Design review of a minibinder against a Bacillota methyltransferase domain-containing protein

The target, a methyltransferase domain-containing protein from Bacillota: MLKSNKNLMKTSSKIQELYTKRALHYESLYINRLGWGKELDAFFHNSNYLQTSLKILDAGCGTGVITRTLYKIAEEKGYEGLVFHAFDLTQGMLDIFQKQIIEKGIKNVKLEQADVLNPDSLPSNWNEYGLIISSALLEYIPKENVNSALSNLKQLLKDGGILLIFITRHNFVTSLAGKFWWKINLFEEDKFIAILQNVGFNKIEQKNLPSLWSKYIMVFEVS

The starting design, a helical minibinder of 89 residues: DDEFDVEILLGMAPNAEEARDFLEYVWEEFEEASRRARRRGDRRRGRRRRGRQRRFMRAIERLIRRKFPDDREVRRLARRELRRARRAA

Modelled complex:
Amino acid sequence: MLKSNKNLMKTSSKIQELYTKRALHYESLYINRLGWGKELDAFFHNSNYLQTSLKILDAGCGTGVITRTLYKIAEEKGYEGLVFHAFDLTQGMLDIFQKQIIEKGIKNVKLEQADVLNPDSLPSNWNEYGLIISSALLEYIPKENVNSALSNLKQLLKDGGILLIFITRHNFVTSLAGKFWWKINLFEEDKFIAILQNVGFNKIEQKNLPSLWSKYIMVFEVS
Amino acid sequence: DDEFDVEILLGMAPNAEEARDFLEYVWEEFEEASRRARRRGDRRRGRRRRGRQRRFMRAIERLIRRKFPDDREVRRLARRELRRARRAA
């Protein structure tokens, strides 16, 4: 939601500290109190995305809720040999994520500061993913660059790999939050599907969230 | 659920000043939506909006009491807007 904002990256270190503090507040409110963490846990626990030896990329990872959720489930289910990579444009988010990794004893997660619009900002061996997750990233990309962001992610997939997208649903509540707080772009469902088709994704499936979160978040599985 | 919606929206206000600014923004958006419904003569849409406005303002008022217990001005504003929403019904 506030994972990356290019205009904020050009500001002073005092503004960076404020943005980081807001990110911690967002994590406490949305993930813990409003149950987004539980929603993600249930979604991935009841899905078939994880398997032994899977290479996973968390694109626009923020404080790492997706990666931490997947890591926990992989341990619970006994999957081994997983590779977890994650990147975000905002170093403050990555610092929070790194702290969580250390505190929870999480191993084999690699973090990079990188821009989805600039593939060269990623290490050269960050490719051939079986699963890429994009959560609360595309909303912050200028609309004219969203196709490019998606194309760059598509090129990082291995043959048969899946891109799983969590993106803000357009409604009255999210338009208020998106305009006033988050400074994000909102997409109509049918128009976002058209964007996915134009990028070259031929298999597009919309997944359901069973709770109140379905009012705010759309989920697309594409390959 | 109106309380979930309000938590999504107002829970991010870092202080009472931004909460006051957001409160006024929300009220104006509801008023504009009501004006559009009246111009179109759409009574069903108008009734739905007024009902939602009342519930939403009640949820906002409760959250402001919890989040900013020591700020008399923002609490008074939230109570005022809730009263306005109740009278508009």

The site was a helical surface rich in aromatic and aliphatic side chains, including the target's Tyr30, Leu34, Val173, Leu176, Phe180, Trp181, Trp213 and Tyr216. The target's Arg22, Arg33, Lys179 and Lys215 added positive charge. The binder met this surface mainly through its first two helices and the loop between them. All structures and changes in binding described here were predicted by computation, and none was measured in an experiment.

The first candidate changed the binder's proline 14 to leucine and was expected to enhance affinity over the start. Pro14, in the loop after helix 1, had made no lasting contact with the target, whereas Leu14 lay against the target's Arg22 and His25. Leucine probably helped by reaching the histidine ring and the nonpolar stretch of the arginine, though removing proline may also have relaxed the loop. This became the working design, the basis for further edits and comparisons until another candidate improved on it.

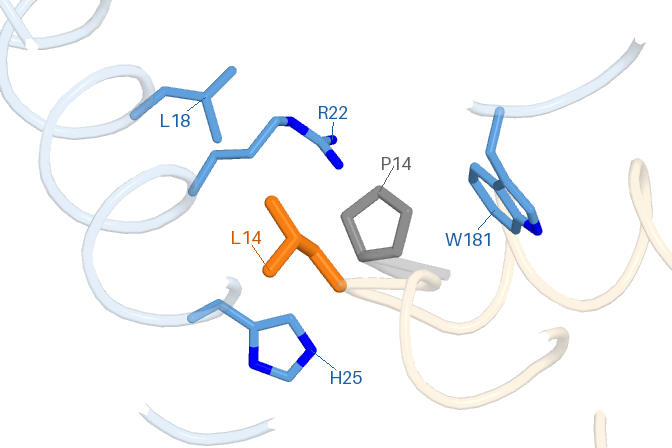
Proline 14 to leucine, with the old side chain in gray, the new one in orange and the target's Leu18, Arg22, His25 and Trp181 in blue. The close-ups each come from a single predicted structure, whose polar contacts are dashed; the text goes by what most predictions agree on, which may be fewer bonds.

Changing phenylalanine 4 to alanine was expected to leave affinity about the same. In helix 1, Phe4 had rested against the target's Leu34, Leu212, Trp213 and Tyr216, and alanine kept only Leu212. The ring apparently contributed less than its contacts suggested. The working design retained Phe4.

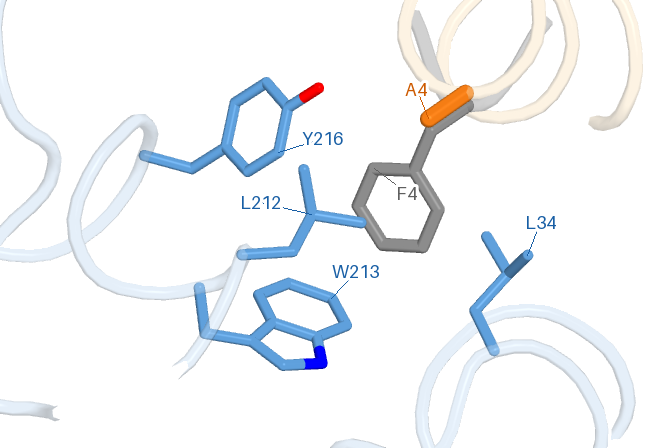
Phenylalanine 4 to alanine, beside the target's Leu34, Leu212, Trp213 and Tyr216.

The edit of lysine 67 to serine, in helix 3, was expected to reduce affinity and was set aside. Neither residue held a steady contact with the target, so the interface offered no explanation. One possibility was that serine, which favors helices less than lysine does, weakened the binder's own structure.

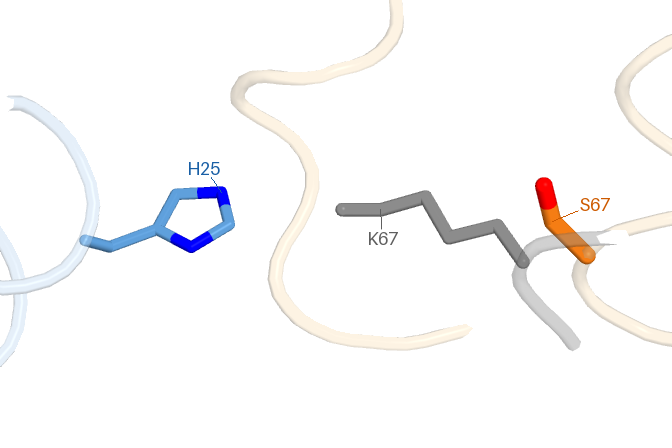
Lysine 67 to serine, shown with the target's His25.

A candidate changing leucine 9 to glutamine also came with a predicted reduction in affinity. From helix 1, Leu9 had nestled against the target's Val173, Leu176 and Ala177 and made a backbone hydrogen bond to Trp181. Glutamine kept most of this and added a hydrogen bond to the backbone of Ala177, but lost Leu176. Elsewhere, the binder's Ile8 parted from the target's Trp182, and the target's Lys179 lost both its packing with the binder's Tyr25 and its salt bridge with Glu29. The new hydrogen bond evidently did not repay the cost of placing an amide in a nonpolar patch, and Leu9 stayed.

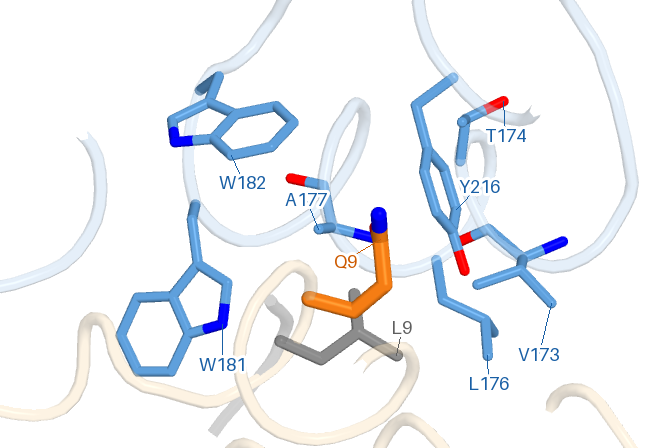
Leucine 9 to glutamine, among target residues including Val173, Leu176, Ala177 and Trp181.

With phenylalanine 4 changed to isoleucine, no appreciable shift in affinity was expected. Ile4 touched the target's Leu212 and Tyr216 but gave up Leu34 and Trp213. Together with the alanine result, this suggested that the position accepted nonpolar side chains of quite different sizes. The edit was not adopted.

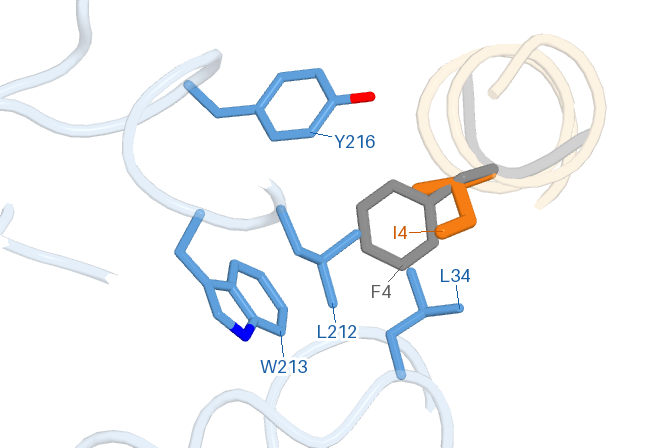
Phenylalanine 4 to isoleucine, with the target's Leu34, Leu212, Trp213 and Tyr216.

The edit of arginine 52 to glycine, in helix 3, was likewise predicted to be about neutral. Arg52 had leaned on the target's Phe172 while sitting near the like charge of its Lys215, and glycine did neither. Lost packing and relieved repulsion may have offset each other. Arg52 remained in the working design.

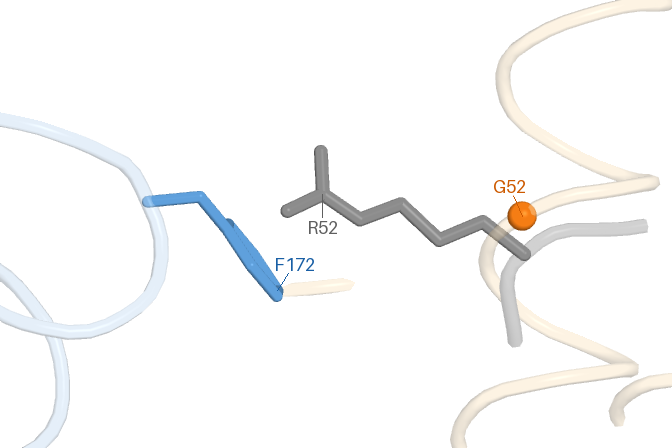
Arginine 52 to glycine, next to the target's Phe172.

Changing glutamate 18 to arginine was expected to reduce affinity sharply. In helix 2, Glu18 had formed a salt bridge with the target's Arg22 and lain against its Trp181. The candidate could not be placed reliably on the target, so its contacts were unknown. Reversing the charge plausibly turned an attraction to Arg22 into a repulsion, and the edit was dropped.

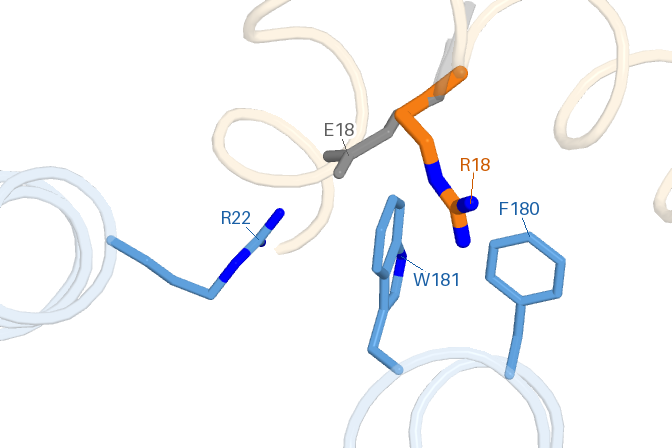
Glutamate 18 to arginine, laid onto the earlier design's pose beside the target's Arg22, Phe180 and Trp181.

The next candidate changed glutamate 18 to tryptophan, and again a large reduction in affinity was expected. No trustworthy bound arrangement emerged, despite the aromatic neighbors available in the target's Phe180 and Trp181. Tryptophan is uncharged, so repulsion could not account for both results. Loss of the salt bridge, added bulk or both made a likelier common cause, and Glu18 was kept.

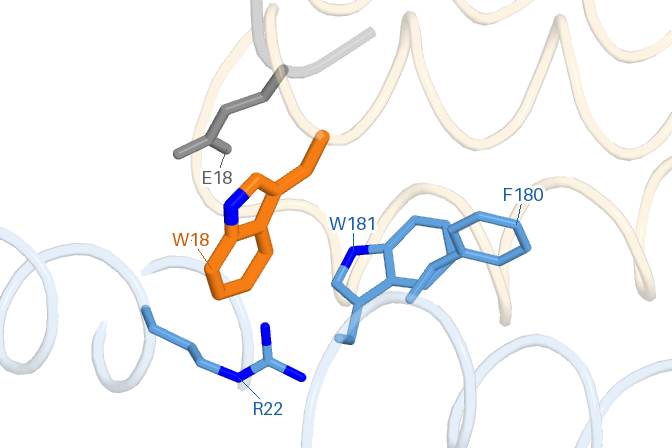
Glutamate 18 to tryptophan, near the target's Arg22, Phe180 and Trp181.

In helix 1, the edit of isoleucine 8 to phenylalanine was expected to enhance affinity. Ile8 had sat among the target's Tyr30, Val173, Trp182, Trp213 and Tyr216, with a backbone hydrogen bond to Tyr30. Phenylalanine preserved all of these and also reached Leu34 and Ala177, suggesting that the ring filled this aromatic pocket more completely. The binder's Glu7 and Met12 gained contact with the target's Leu29, while the binder's Tyr25 and Glu29 lost their hold on the target's Lys179, which therefore seemed dispensable. Phe8 entered the working design.

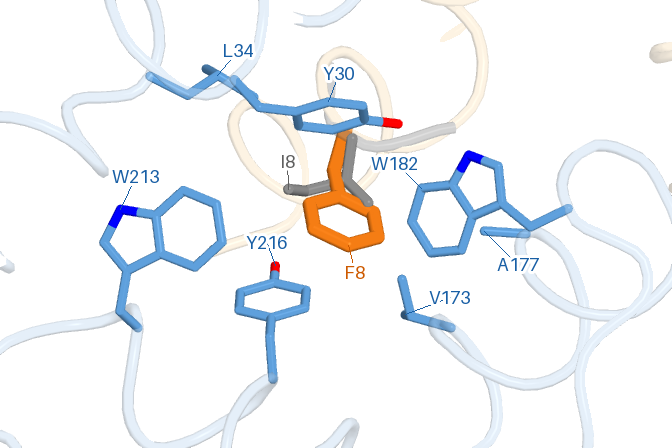
Isoleucine 8 to phenylalanine, surrounded by the target's Tyr30, Leu34, Val173, Ala177, Trp182, Trp213 and Tyr216.

For phenylalanine 22 to leucine, in helix 2, the prediction was reduced affinity. Both side chains met the target's Phe180 and Trp181. The binder's Met12 and Asp21 picked up the target's Tyr26 and Phe180, respectively, while the binder's Leu9 slipped off the target's Val173. These shifts gave no clear explanation, although a flat ring may have covered the two aromatic partners better than leucine could. Phe22 stayed.

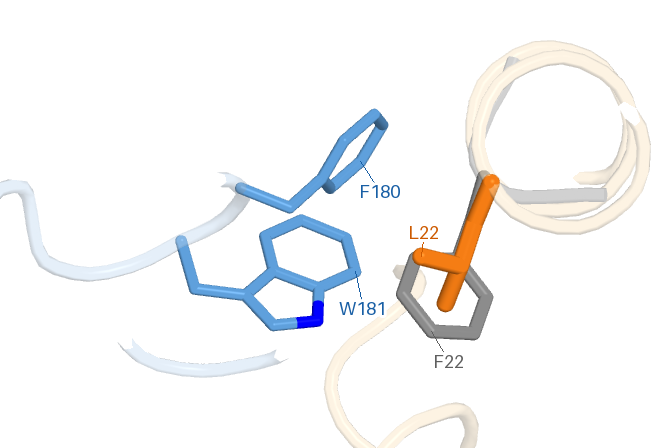
Phenylalanine 22 to leucine, against the target's Phe180 and Trp181.

Changing phenylalanine 56 to glycine was expected to reduce affinity greatly. Phe56, in helix 3, had only grazed the target's Leu176, yet the glycine candidate had no dependable position on the target. So light a contact hardly explained the loss. More likely the ring supported the binder's own core, and glycine left a cavity and a looser helix. The edit was discarded.

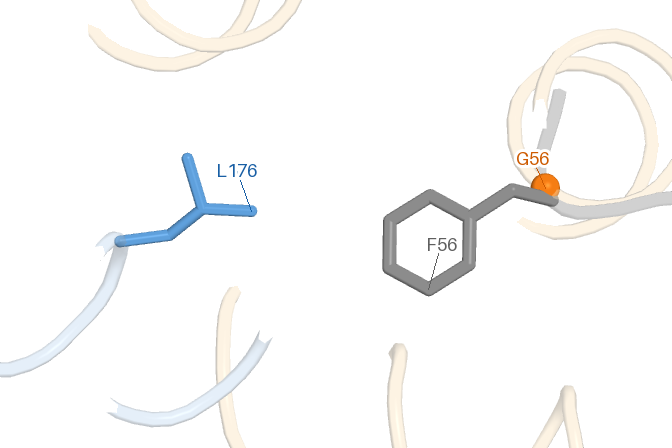
Phenylalanine 56 to glycine, shown with the target's Leu176.

One candidate combined methionine 12 to alanine with arginine 86 to glutamate, and the pair was expected to enhance affinity. At the end of helix 1, Met12 had touched the target's Leu29, Tyr30 and Trp181. Alanine kept only Trp181, and the binder's Glu7 also lost the target's Leu29. Position 86, in helix 4, had no steady partner on the target before or after. A smaller residue at 12 may have eased crowding, or the more negative charge may have suited a site bearing several basic residues. Neither edit was tested alone, and both were carried forward.

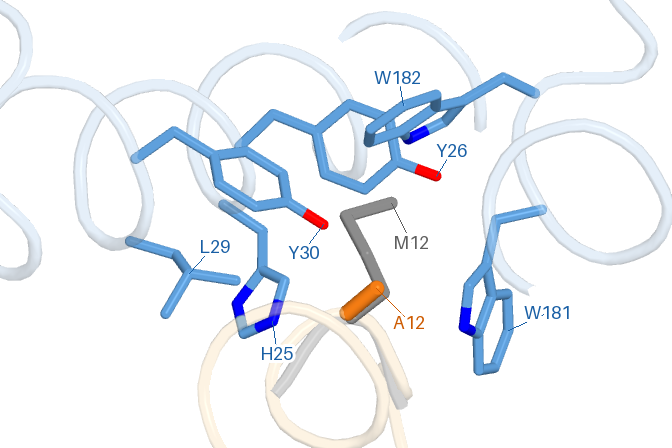
Methionine 12 to alanine, among the target's His25, Tyr26, Leu29, Tyr30, Trp181 and Trp182.

Another paired phenylalanine 4 to aspartate with alanine 12 to aspartate, for a steep expected reduction in affinity. Asp4 lost all of the ring's packing on the target's Leu34, Leu212, Trp213 and Tyr216, and the binder's Phe8 lost Leu34 as well. Asp12 stayed against the target's Trp181, added packing on Tyr30, and formed hydrogen bonds to Tyr30 and Trp182, plus a backbone one to Arg22. Stripping water from a carboxylate in such nonpolar surroundings probably cost more than these bonds returned. Either edit or both could have been responsible, and neither was kept.

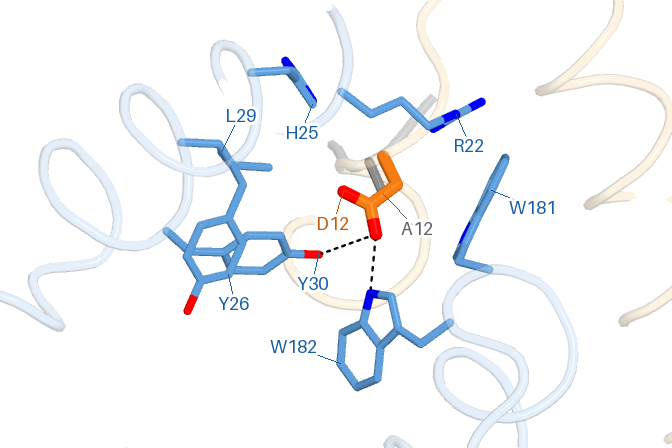
Alanine 12 to aspartate, with target residues including Arg22, Tyr30, Trp181 and Trp182.

Together, leucine 14 to methionine and aspartate 21 to glutamate were expected to make little difference to affinity. Met14 retained the target's Arg22 and His25 and extended to its Lys21. In the binder's helix 2, either acid at position 21 merely brushed the target's Phe180. Both edits preserved the character of the side chain, which may explain the even result. The working design went on unchanged.

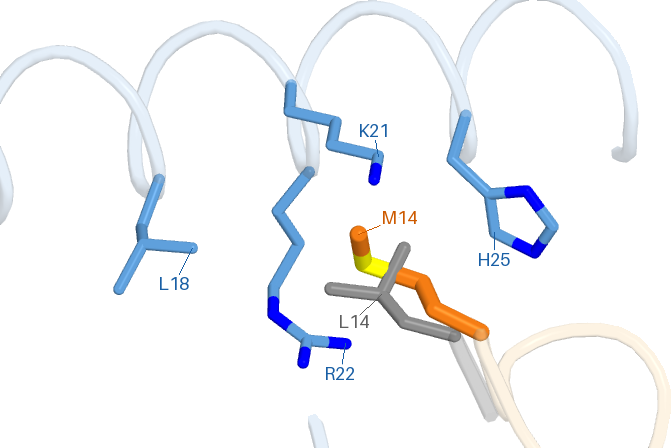
Leucine 14 to methionine, beside the target's Leu18, Lys21, Arg22 and His25.

The edit of glycine 46 to leucine, in helix 3, was expected to enhance affinity. Neither residue engaged the target steadily, and the only new feature was the binder's Arg52 approaching the like charge of the target's Lys215, which did not explain a gain. Leucine favors helices far more than glycine does, so it may have steadied the scaffold. Leu46 joined the working design.

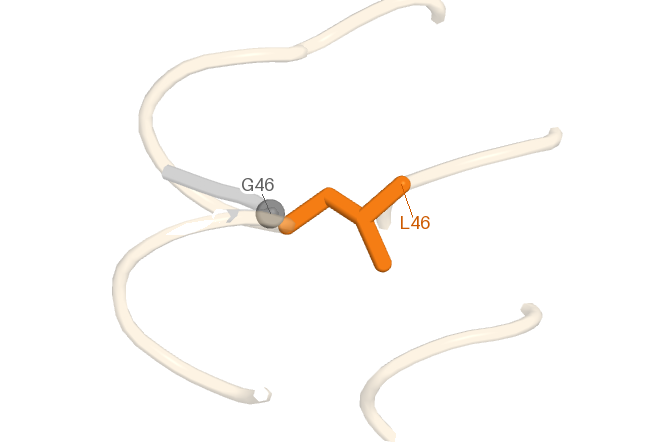
Glycine 46 to leucine, with no target residue near enough to be drawn.

Changing valine 74 to alanine, in helix 4, was expected to reduce affinity. This position also lacked a lasting target contact in either form, leaving the cause uncertain. The smaller side chain may have loosened the packing between the binder's helices. Val74 was retained.

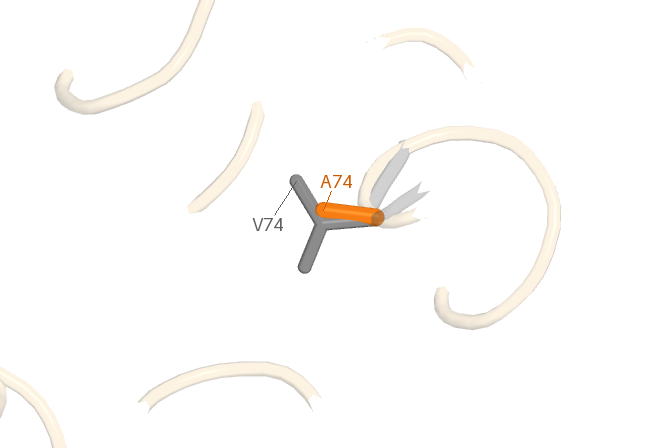
Valine 74 to alanine, with no target residue within drawing range.

The best design overall carried proline 14 to leucine, isoleucine 8 to phenylalanine, methionine 12 to alanine, arginine 86 to glutamate and glycine 46 to leucine. Together these edits were expected to enhance affinity greatly over the start, and the interface was modelled with confidence.

The final sequence: DDEFDVEFLLGAALNAEEARDFLEYVWEEFEEASRRARRRGDRRRLRRRRGRQRRFMRAIERLIRRKFPDDREVRRLARRELRRAERAA

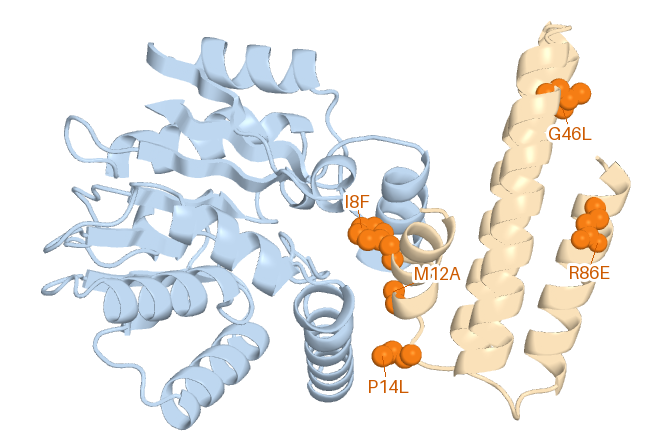
The whole final complex, with the target in pale blue, the binder in pale orange and the side chains that differ from the start as orange spheres.

Against this target, the predictions favored a largely nonpolar face built from the binder's first two helices and their connecting loop. They preferred phenylalanine at position 8 for the pocket around the target's Tyr30 and Trp213, leucine at 9 for its Val173 and Leu176, and phenylalanine at 22 for its Phe180 and Trp181. They also favored glutamate at 18 opposite the target's Arg22, and leucine at 14 over its Arg22 and His25, with methionine an apparent alternative. Alanine at 12 and glutamate at 86 were supported only as a pair. Position 4 tolerated smaller nonpolar residues, and position 52 did not need its arginine.

The predictions disfavored glutamine at 9, arginine or tryptophan at 18, and aspartates at 4 and 12 together, and new hydrogen bonds did not rescue the candidates that put polar groups on the nonpolar face. Behind that face they favored Leu46, Phe56, Lys67 and Val74 over smaller residues, which suggested that a well-packed helical scaffold deserved as much care as the side chains touching the target.